The target was a bacterial regulator of the YlbF family, or possibly one domain of it. The site was a helical surface mixing a hydrophobic patch with charged and polar side chains, and the binder was an 85-residue helical minibinder.

Target sequence: MWSVDYIGETIQDCPMTMIIGETTFNDADYKTKVKELCQTILDDPTLKEVFDGIDKFMEDDEAKELFSKMQSTGESLQMKQQSGLELTAGEIEEYNKARDKMMENQVATAFVAAQNSIQKVHETIGKAVSMVFENGRVPTDEEFESHCCGSGGCGSCS

Starting binder: SYQYLVDKAREYLPLFRAAGPEAESAFRQELESLGDSIRAAGGDRKRVEKALFMHRQYSFDIAREYDASLADLVSLMEALQAAFN

Folding the sequences together gives this model.
Amino acid sequence: MWSVDYIGETIQDCPMTMIIGETTFNDADYKTKVKELCQTILDDPTLKEVFDGIDKFMEDDEAKELFSKMQSTGESLQMKQQSGLELTAGEIEEYNKARDKMMENQVATAFVAAQNSIQKVHETIGKAVSMVFENGRVPTDEEFESHCCGSGGCGSCS
Amino acid sequence: SYQYLVDKAREYLPLFRAAGPEAESAFRQELESLGDSIRAAGGDRKRVEKALFMHRQYSFDIAREYDASLADLVSLMEALQAAFN
């Protein structure tokens, strides 16, 4: 068992981390492709509603208040559950009323949908990268176009 | 002015560190994202408000995933909002 206290000094004096990460040393190639991916996301017409929905939400005081009320009541319930305390029917009803009222607002509902779409994009990208490291190859179109259990997958595989 | 918000949000690190190294790592990435967003905002209060709003959503996602204390996070987020106001 080695003293972990000394690892920092040894690592600082050795450029091993640079050697491991920098044999080609121009990591700009994949970072350049990531920037292109970000631009593609920004320009994607199927994601335009995501950007518009967030911007409209941030400018709509009523939608923000409705979402914040639902969020606050929901957080209170989650805190009680995390503490092992029982929820009362009144607390649950207050959350349900706030949620229902928020869902009647089109701007707030569009914001919730936008958040779900963002998560789907994150999961799609993360899944693809994970498959590269796990399989040592680029995913096939079939592997990339999954119909199974993901946030954006086929019918949630319930 | 707006950079102080990132310094304030860094006070959450002990909360996520207590939940484990994965939680701490995820939150450090979220802090970097917040810092980048605040710098990109260039002093625009509306853009800072959006950055803080999204930061709250992501921080609660991390706390739920790793079972960090939600009560402590609510308190810290209220302090962050008060500092912005």
């Amino acid at each position: 068992m080695w003293s972990v206290d000394y690892i920092g000094e040894t690592i600082q004096d050795c450029p091993m981390t640079m050697i491991i990460g920098e044999t080609t040393f121009n990591d700009a190639d994949y970072k350049t492709k990531v920037k292109e991916l970000c631009q593609t996301i920004l320009d994607d017409p199927t994601l335009k509603e995501v950007f518009d929905g967030i911007d409209k939400f941030m400018e709509d005081d009523e939608a923000k208040e409705l979402f914040s009320k639902m969020q606050s009541t929901g957080e209170s319930l989650q805190m009680k559950q995390q503490s092992g305390l029982e929820l009362t029917a009144g607390e649950i009803e207050e959350y349900n009323k706030a949620r229902d009222k928020m869902m009647e607002n089109q701007v707030a509902t569009a914001f919730v949908a936008a958040q779900n779409s963002i998560q789907k994009v994150h999961e799609t990208i993360g899944k693809a990268v994970s498959m590269v490291f796990e399989n040592g190859r680029v995913p096939t179109d079939e592997e990339f176009e999954s119909h199974c259990c993901g946030s954006g997958g086929c019918g949630s595989c319930s | 002015s707006y950079q102080y918000l990132v310094d304030k949000a860094r006070e959450y690190l002990p909360l996520f560190r207590a939940a484990g190294p994965e939680a701490e790592s995820a939150f450090r990435q979220e802090l970097e994202s917040l810092g980048d967003s605040i710098r990109a905002a260039g002093g625009d209060r509306k853009r800072v408000e959006k950055a803080l709003f999204m930061h709250r959503q992501y921080s609660f996602d991390i706390a739920r995933e790793y079972d960090a204390s939600l009560a402590d996070l609510v308190s810290l987020m209220e302090a962050l909002q008060a500092a912005f106001n």

At the outset, the binder's third helix lay against target residues including Phe57, Met58, Phe67, Gln71, Glu75 and Phe111, while the following loop and fourth helix reached the target's Gln78, Met79 and Gln82. Every structure and outcome here came from prediction, with nothing measured at the bench. Throughout, the replaced residues belong to the binder and their contact partners to the target.

## Round 1: Asp67 and Ser69

The loop received glutamate in place of Asp67, which hydrogen-bonded to the target's Gln82, and asparagine in place of Ser69, which only grazed it. The variant came out far behind the starting design in the prediction. It could not be placed reliably on the target. The longer glutamate may have unsettled the loop, though the two replacements could not be separated.

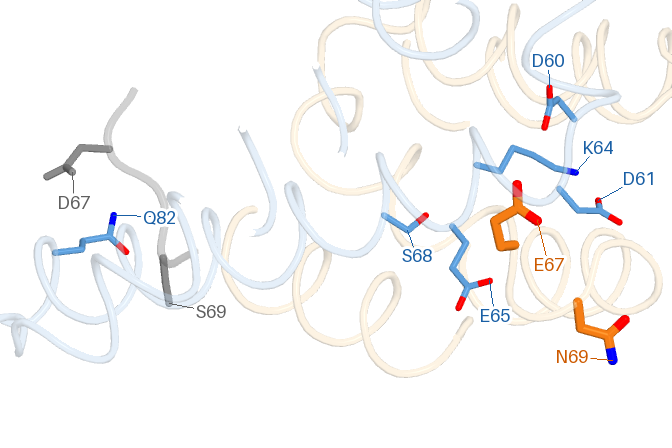
Glu67 and Asn69, overlaid on the earlier pose, with target residues including Lys64 and Gln82; old side chains are gray, new ones orange and the target's blue. Only one of the repeated predictions is pictured each time, with dashes for its possible hydrogen bonds; the text follows the consensus of the predictions, so the two can differ.

## Round 2: Gln57 and Leu70

Phenylalanine went in place of Gln57, a hydrogen-bond partner of Gln71, and threonine in place of Leu70, which packed against Gln78 and Gln82 and bonded to Gln82 through its backbone. The calculation disfavored the pair. The binder shifted: its Phe57 only brushed Glu75, Thr70 made no lasting contact, and its Phe53 left the target's Phe111. A few new contacts elsewhere apparently did not compensate.

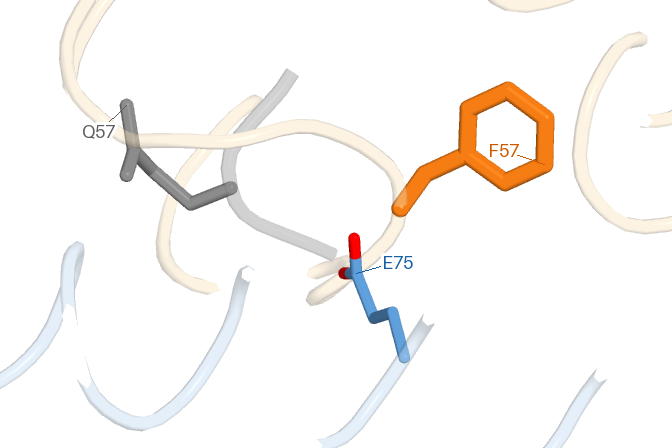
Phenylalanine in place of Gln57 near the target's Glu75, with the old binder overlaid on the new pose.

## Round 3: Glu49 and Ala71

Glu49 lay against Met58 and formed a salt bridge with Lys64, while Ala71 rested on Met79. With glutamine in place of Glu49 and serine in place of Ala71, the design came out behind. Ser71 still met Met79, but neutral Gln49 scarcely reached Lys64, making the lost charge pair the likelier cause.

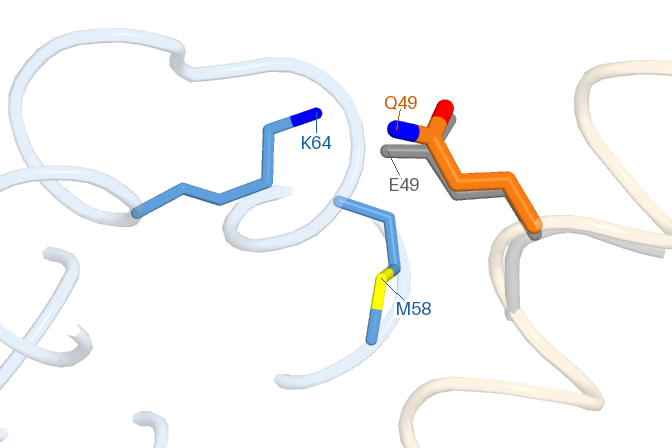
Glutamine in place of Glu49, with the target's Met58 and Lys64.

## Round 4: Asp67 and Val74

This round put asparagine in place of Asp67, the partner of Gln82, and arginine in place of Val74, which touched only Met79. The variant came out ahead in the prediction and became the running best. Asn67 kept the bond to Gln82. Arg74 still packed on Met79, and added a salt bridge with Glu75 and hydrogen bonds to Ser76 and the backbone of Ser72. Arginine's greasy stem and charged tip plausibly suited this mixed surface, although it was not tested alone.

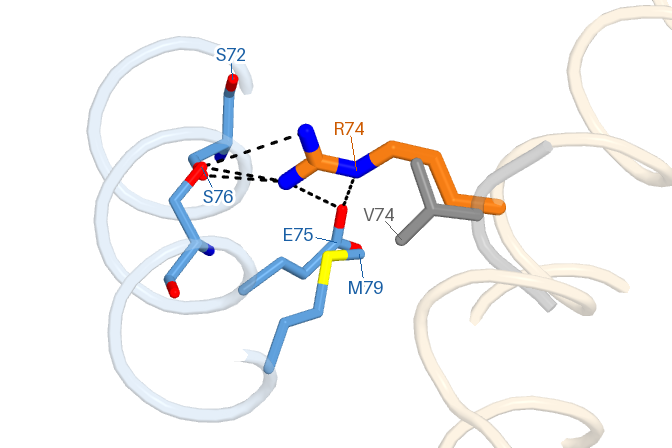
Arginine in place of Val74, with the target's Ser72, Glu75, Ser76 and Met79.

## Round 5: Glu49 and Leu70

Aspartate was tried in place of Glu49, which contacted Met58 and Lys64, with tyrosine in place of Leu70, then nestled against Gln78, Met79 and Gln82. This combination was disfavored. Asp49 kept the salt bridge but lost Met58, and Tyr70 traded Met79 for Glu75. The binder's Arg64 also lost its bond to Gln78, and Arg74 its packing on Met79, suggesting that the ring disturbed its neighbors.

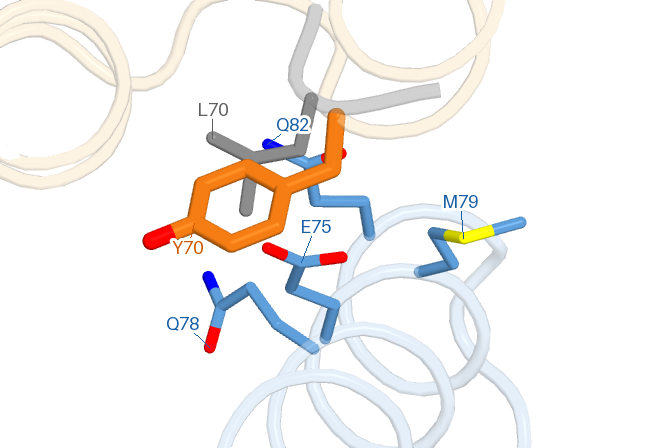
Tyrosine in place of Leu70, with the target's Glu75, Gln78, Met79 and Gln82.

## Round 6: Lys50, Tyr58, Phe60 and Leu70

Arginine went in place of Lys50, which paired with Asp55 and lay on Met58, and methionine in place of Tyr58, which skimmed Ile118. With them came leucine in place of Phe60, which covered Glu75, and glutamine in place of Leu70, the neighbor of Gln78, Met79 and Gln82. The calculation strongly disfavored the set. No dependable complex emerged, leaving the responsible replacement unknown.

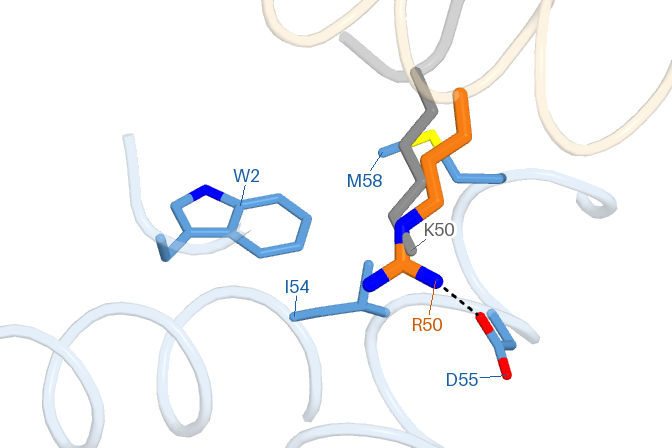
Arginine in place of Lys50, with the target's Ile54, Asp55 and Met58.

## Round 7: Lys46, Phe53, Gln57 and Arg64

Glutamate stood in place of Lys46, which paired with Glu59, and lysine in place of Phe53, which sat among the target's Phe57, Met58, Phe67 and Phe111. Alanine in place of Gln57 and histidine in place of Arg64 changed the partners of Gln71 and Gln78. The design came out far behind, with no credible placement. A charge in the hydrophobic patch and an acid facing Glu59 were both plausible liabilities.

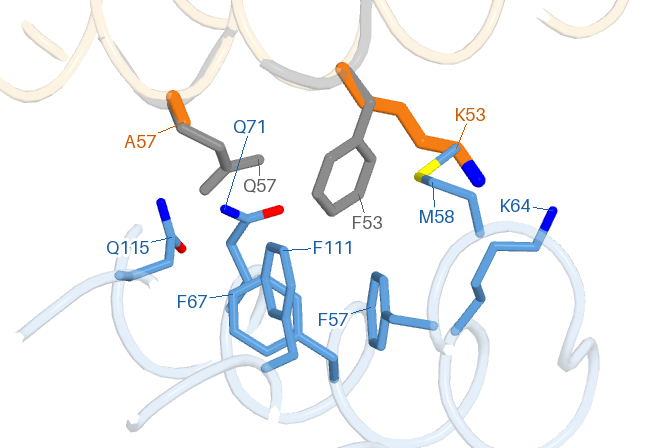
Lys53 and Ala57, overlaid on the earlier pose, with target residues including Phe57, Phe67, Gln71 and Phe111.

## Round 8: Phe53, Arg56, Gln57 and Arg64

Alanine was put in place of Phe53 at the hydrophobic patch, and glutamine in place of Arg56, which engaged Gln71 and Glu75. Threonine in place of Gln57 and tryptophan in place of Arg64 again altered the partners of Gln71 and Gln78. This too was heavily disfavored, and its position on the target was uncertain. Alanine probably left the patch unfilled, but the other replacements could have mattered as much.

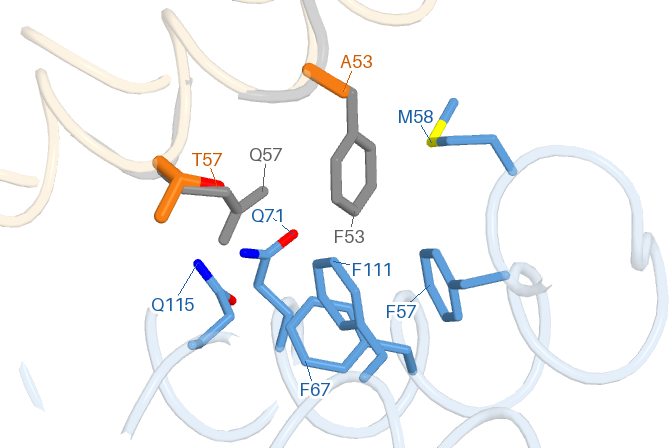
Ala53 and Thr57, overlaid on the earlier pose, with target residues including Phe57, Met58, Gln71 and Phe111.

## Round 9: Lys50, Gln57, Phe60 and Arg74

The replacements were threonine in place of Lys50, leucine in place of Gln57, methionine in place of Phe60 and leucine in place of Arg74. Their predecessors had engaged, respectively, Asp55 and Met58, Gln71, Glu75, and the surface from Ser72 to Met79. The prediction put the variant far behind and gave no trustworthy pose. Removing both positive charges that met Asp55 and Glu75 from these positions may have contributed.

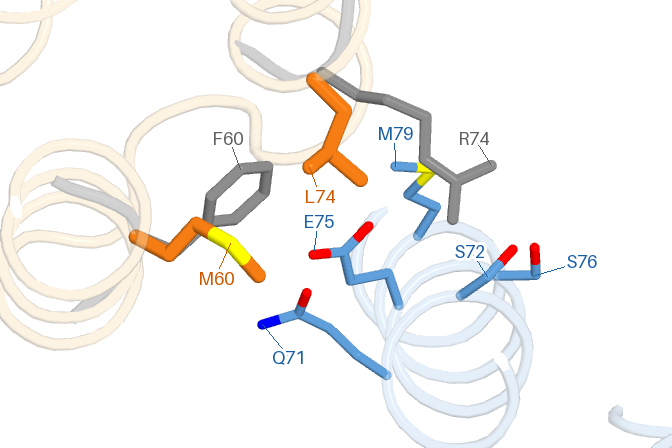
Leu74 and Met60, overlaid on the earlier pose, with target residues including Glu75, Ser76 and Met79.

## Round 10: Lys46, Met54, Phe60 and Ala71

Arginine went in place of Lys46, the partner of Glu59, and leucine in place of Met54, which lightly touched the target's Ile54, Phe111 and Gln115. Valine in place of Phe60, over Glu75, and arginine in place of Ala71, against Met79, completed the set. It was strongly disfavored, again without a reliable complex. Shrinking position 60 or crowding position 71 might explain this, but no contacts were available to check.

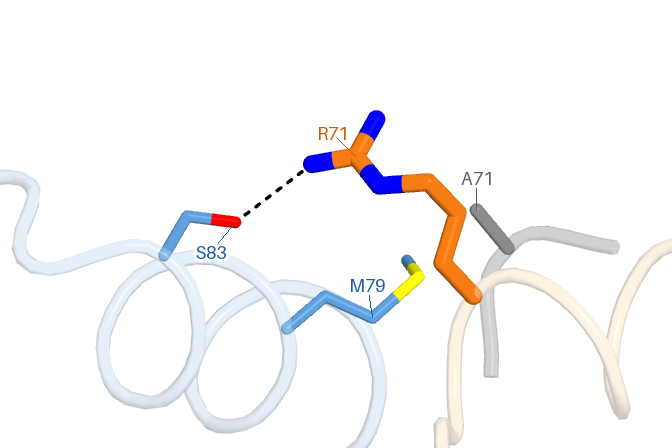
Arginine in place of Ala71, with the target's Met79 and Ser83.

## Round 11: Glu30, Met54, Glu65 and Ser69

Phenylalanine in place of the loosely engaged Met54 came with asparagine in place of Ser69, which grazed Gln82. Arginine in place of Glu30 and lysine in place of Glu65 changed positions without lasting target contact. The calculation favored this variant, and all four replacements entered the running best. Only Phe54 gained a firm contact, against the target's Ile54. Better hydrophobic packing was one possible reason, and added positive charge facing an acidic target another.

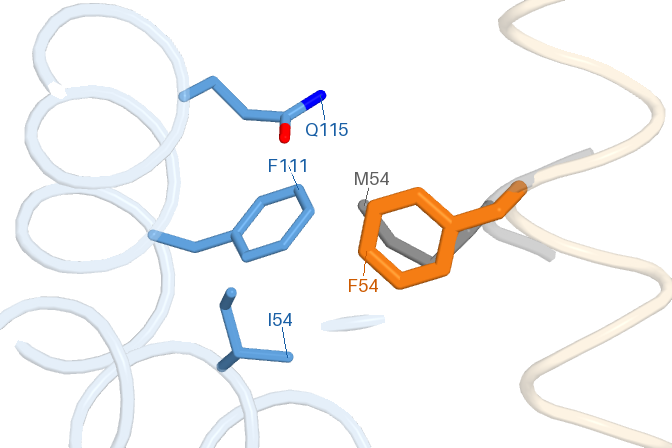
Phenylalanine in place of Met54, with the target's Ile54, Phe111 and Gln115.

## Round 12: Ser33 and Leu76

Isoleucine went in place of Ser33 and alanine in place of Leu76, neither of which consistently touched the target. The design came out ahead and took over as the running best. The new residues made no lasting target contact either, so the interface offered no explanation.

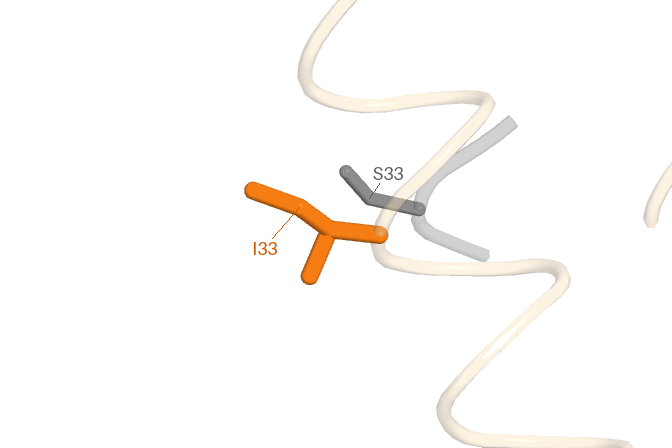
Isoleucine in place of Ser33, with no target residue near enough to draw.

## Round 13: Arg64 and Arg74

Valine was tried in place of Arg64, which bonded to Gln78, and tyrosine in place of Arg74, which engaged Ser72, Glu75, Ser76 and Met79. The pair fell far behind in the prediction. Val64 hardly reached Gln78, and Tyr74 retained only the packing on Met79. Hydrophobic contact alone seemed a poor substitute for the arginines' polar bonds.

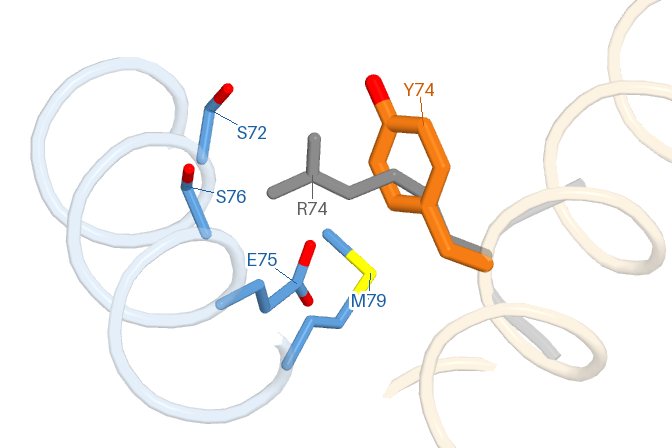
Tyrosine in place of Arg74, with the target's Ser72, Glu75, Ser76 and Met79.

## Round 14: Tyr12, Phe53, His55 and Glu78

Leucine went in place of Phe53 at the hydrophobic patch. Three positions without steady target contact also changed: methionine in place of Tyr12, phenylalanine in place of His55 and aspartate in place of Glu78. The variant came out roughly level, and the running best stayed unchanged.

Leu53 held the target's Phe57 and Phe111 but lost Met58 and Phe67. The binder's Lys46 and Glu49 picked up Met58 and its Phe54 reached Ile118, perhaps offsetting this and the lost bonds to Asp55 and Gln71.

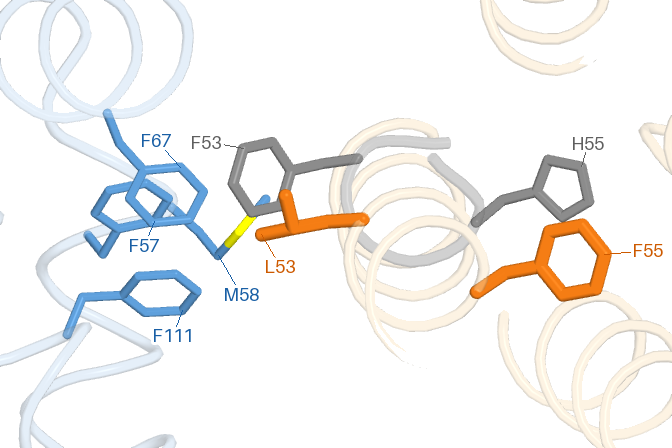
Leu53 and Phe55, with the target's Phe57, Met58, Phe67 and Phe111.

## Round 15: Glu49 and Arg56

Glutamine in place of Glu49, the partner of Lys64, was combined with glutamate in place of Arg56, which engaged Gln71 and Glu75. The calculation disfavored the result. Both salt bridges vanished, Gln49 merely brushed Met58, and Glu56 sat near the like-charged Glu75. The binder's Arg74 also lost its hydrogen bonds to Ser72 and Ser76, so repulsion may have disturbed the surrounding network.

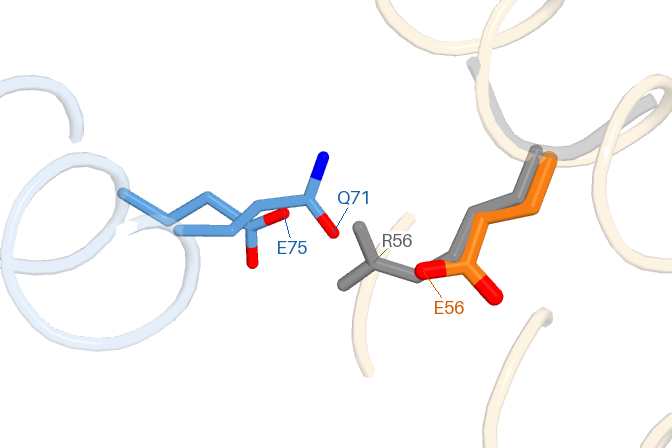
Glutamate in place of Arg56, with the target's Gln71 and Glu75.

## Round 16: Lys50 and Phe60

Tyrosine went in place of Lys50, which met Asp55 and Met58, and valine in place of Phe60, which covered Glu75. This design came out far behind. Tyr50 still lay on Met58 but formed no salt bridge, and Val60 scarcely touched Glu75. Either loss could have contributed.

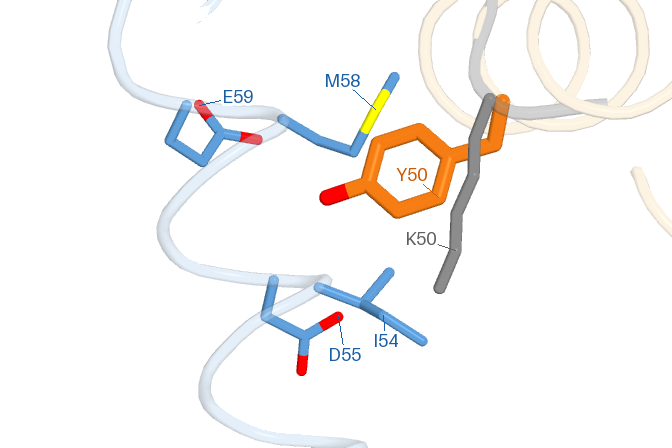
Tyrosine in place of Lys50, with the target's Ile54, Asp55, Met58 and Glu59.

## Round 17: Leu70 and Ala71

Serine was put in place of Leu70, which packed on Gln78 and Gln82, and valine in place of Ala71, which rested on Met79. The calculation weighed heavily against them. Ser70 contacted Met79 instead, and Val71 only grazed it. The loop's Asn67 and Ala68 lost their bonds to Gln82, suggesting that the original pair had helped hold it in position.

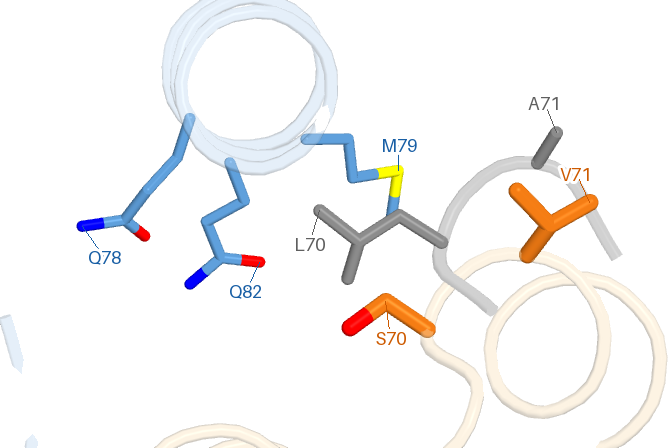
Ser70 and Val71, with the target's Gln78, Met79 and Gln82.

## Round 18: Phe54 and Arg64

Tyrosine went in place of Phe54, which packed on the target's Ile54, and in place of Arg64, which bonded to Gln78. The variant came out behind in the prediction. Tyr54 kept its contact, while Tyr64 lay against Gln78 without the hydrogen bond, possibly the costlier change. Met79 also exchanged contact with the binder's Ala71 for Leu70.

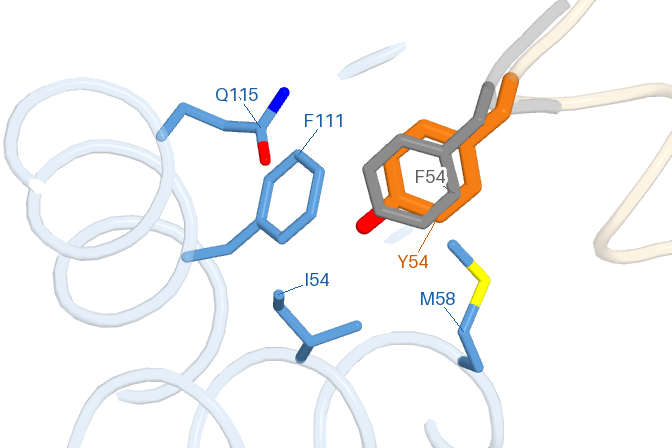
Tyrosine in place of Phe54, with the target's Ile54, Met58, Phe111 and Gln115.

## The final design and what the predictions favor

The best design overall was that of round 12, carrying Arg30, Ile33, Phe54, Lys65, Asn67, Asn69, Arg74 and Ala76. It came out far ahead of the start, with a confidently predicted interface in which the binder's Tyr58 also hydrogen-bonded to the target's His122.

Final binder: SYQYLVDKAREYLPLFRAAGPEAESAFRQRLEILGDSIRAAGGDRKRVEKALFFHRQYSFDIARKYNANLADLRSAMEALQAAFN

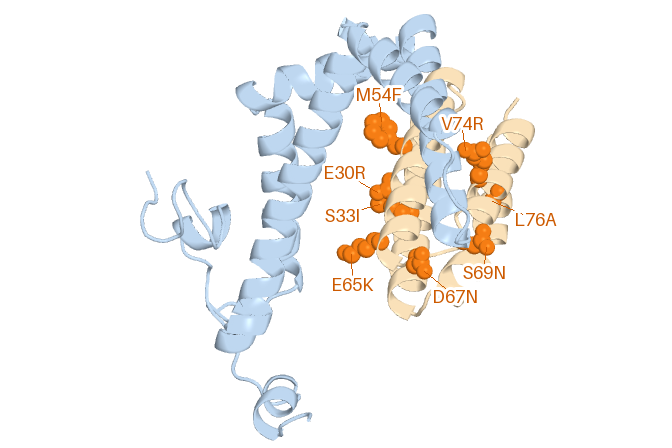
The final complex, with the target pale blue, the binder pale orange and side chains differing from the start as orange spheres.

Because replacements always came in groups, the lessons for individual positions were inferences. The predictions favored a large hydrophobic residue at binder position 53, against the target's Phe57, Met58, Phe67 and Phe111; leucine was tolerated in one combination. They also favored phenylalanine at 54 against the target's Ile54, and at 60 over Glu75.

Around that packing, the favored designs matched the target's charges: Glu49 to Lys64, Lys50 to Asp55, and Arg56 and Arg74 to Glu75. The binder's Gln57, Arg64 and Asn67 supplied hydrogen bonds to Gln71, Gln78 and Gln82, while Leu70 packed beside Gln82 and a small Ala71 fitted against Met79.

On these predictions, a binder should avoid a charged or tiny residue at 53, an acid facing Glu75, a smaller side chain at 60, departures from leucine at 70, and trading the charged residues at 50, 64 and 74 for side chains that only pack.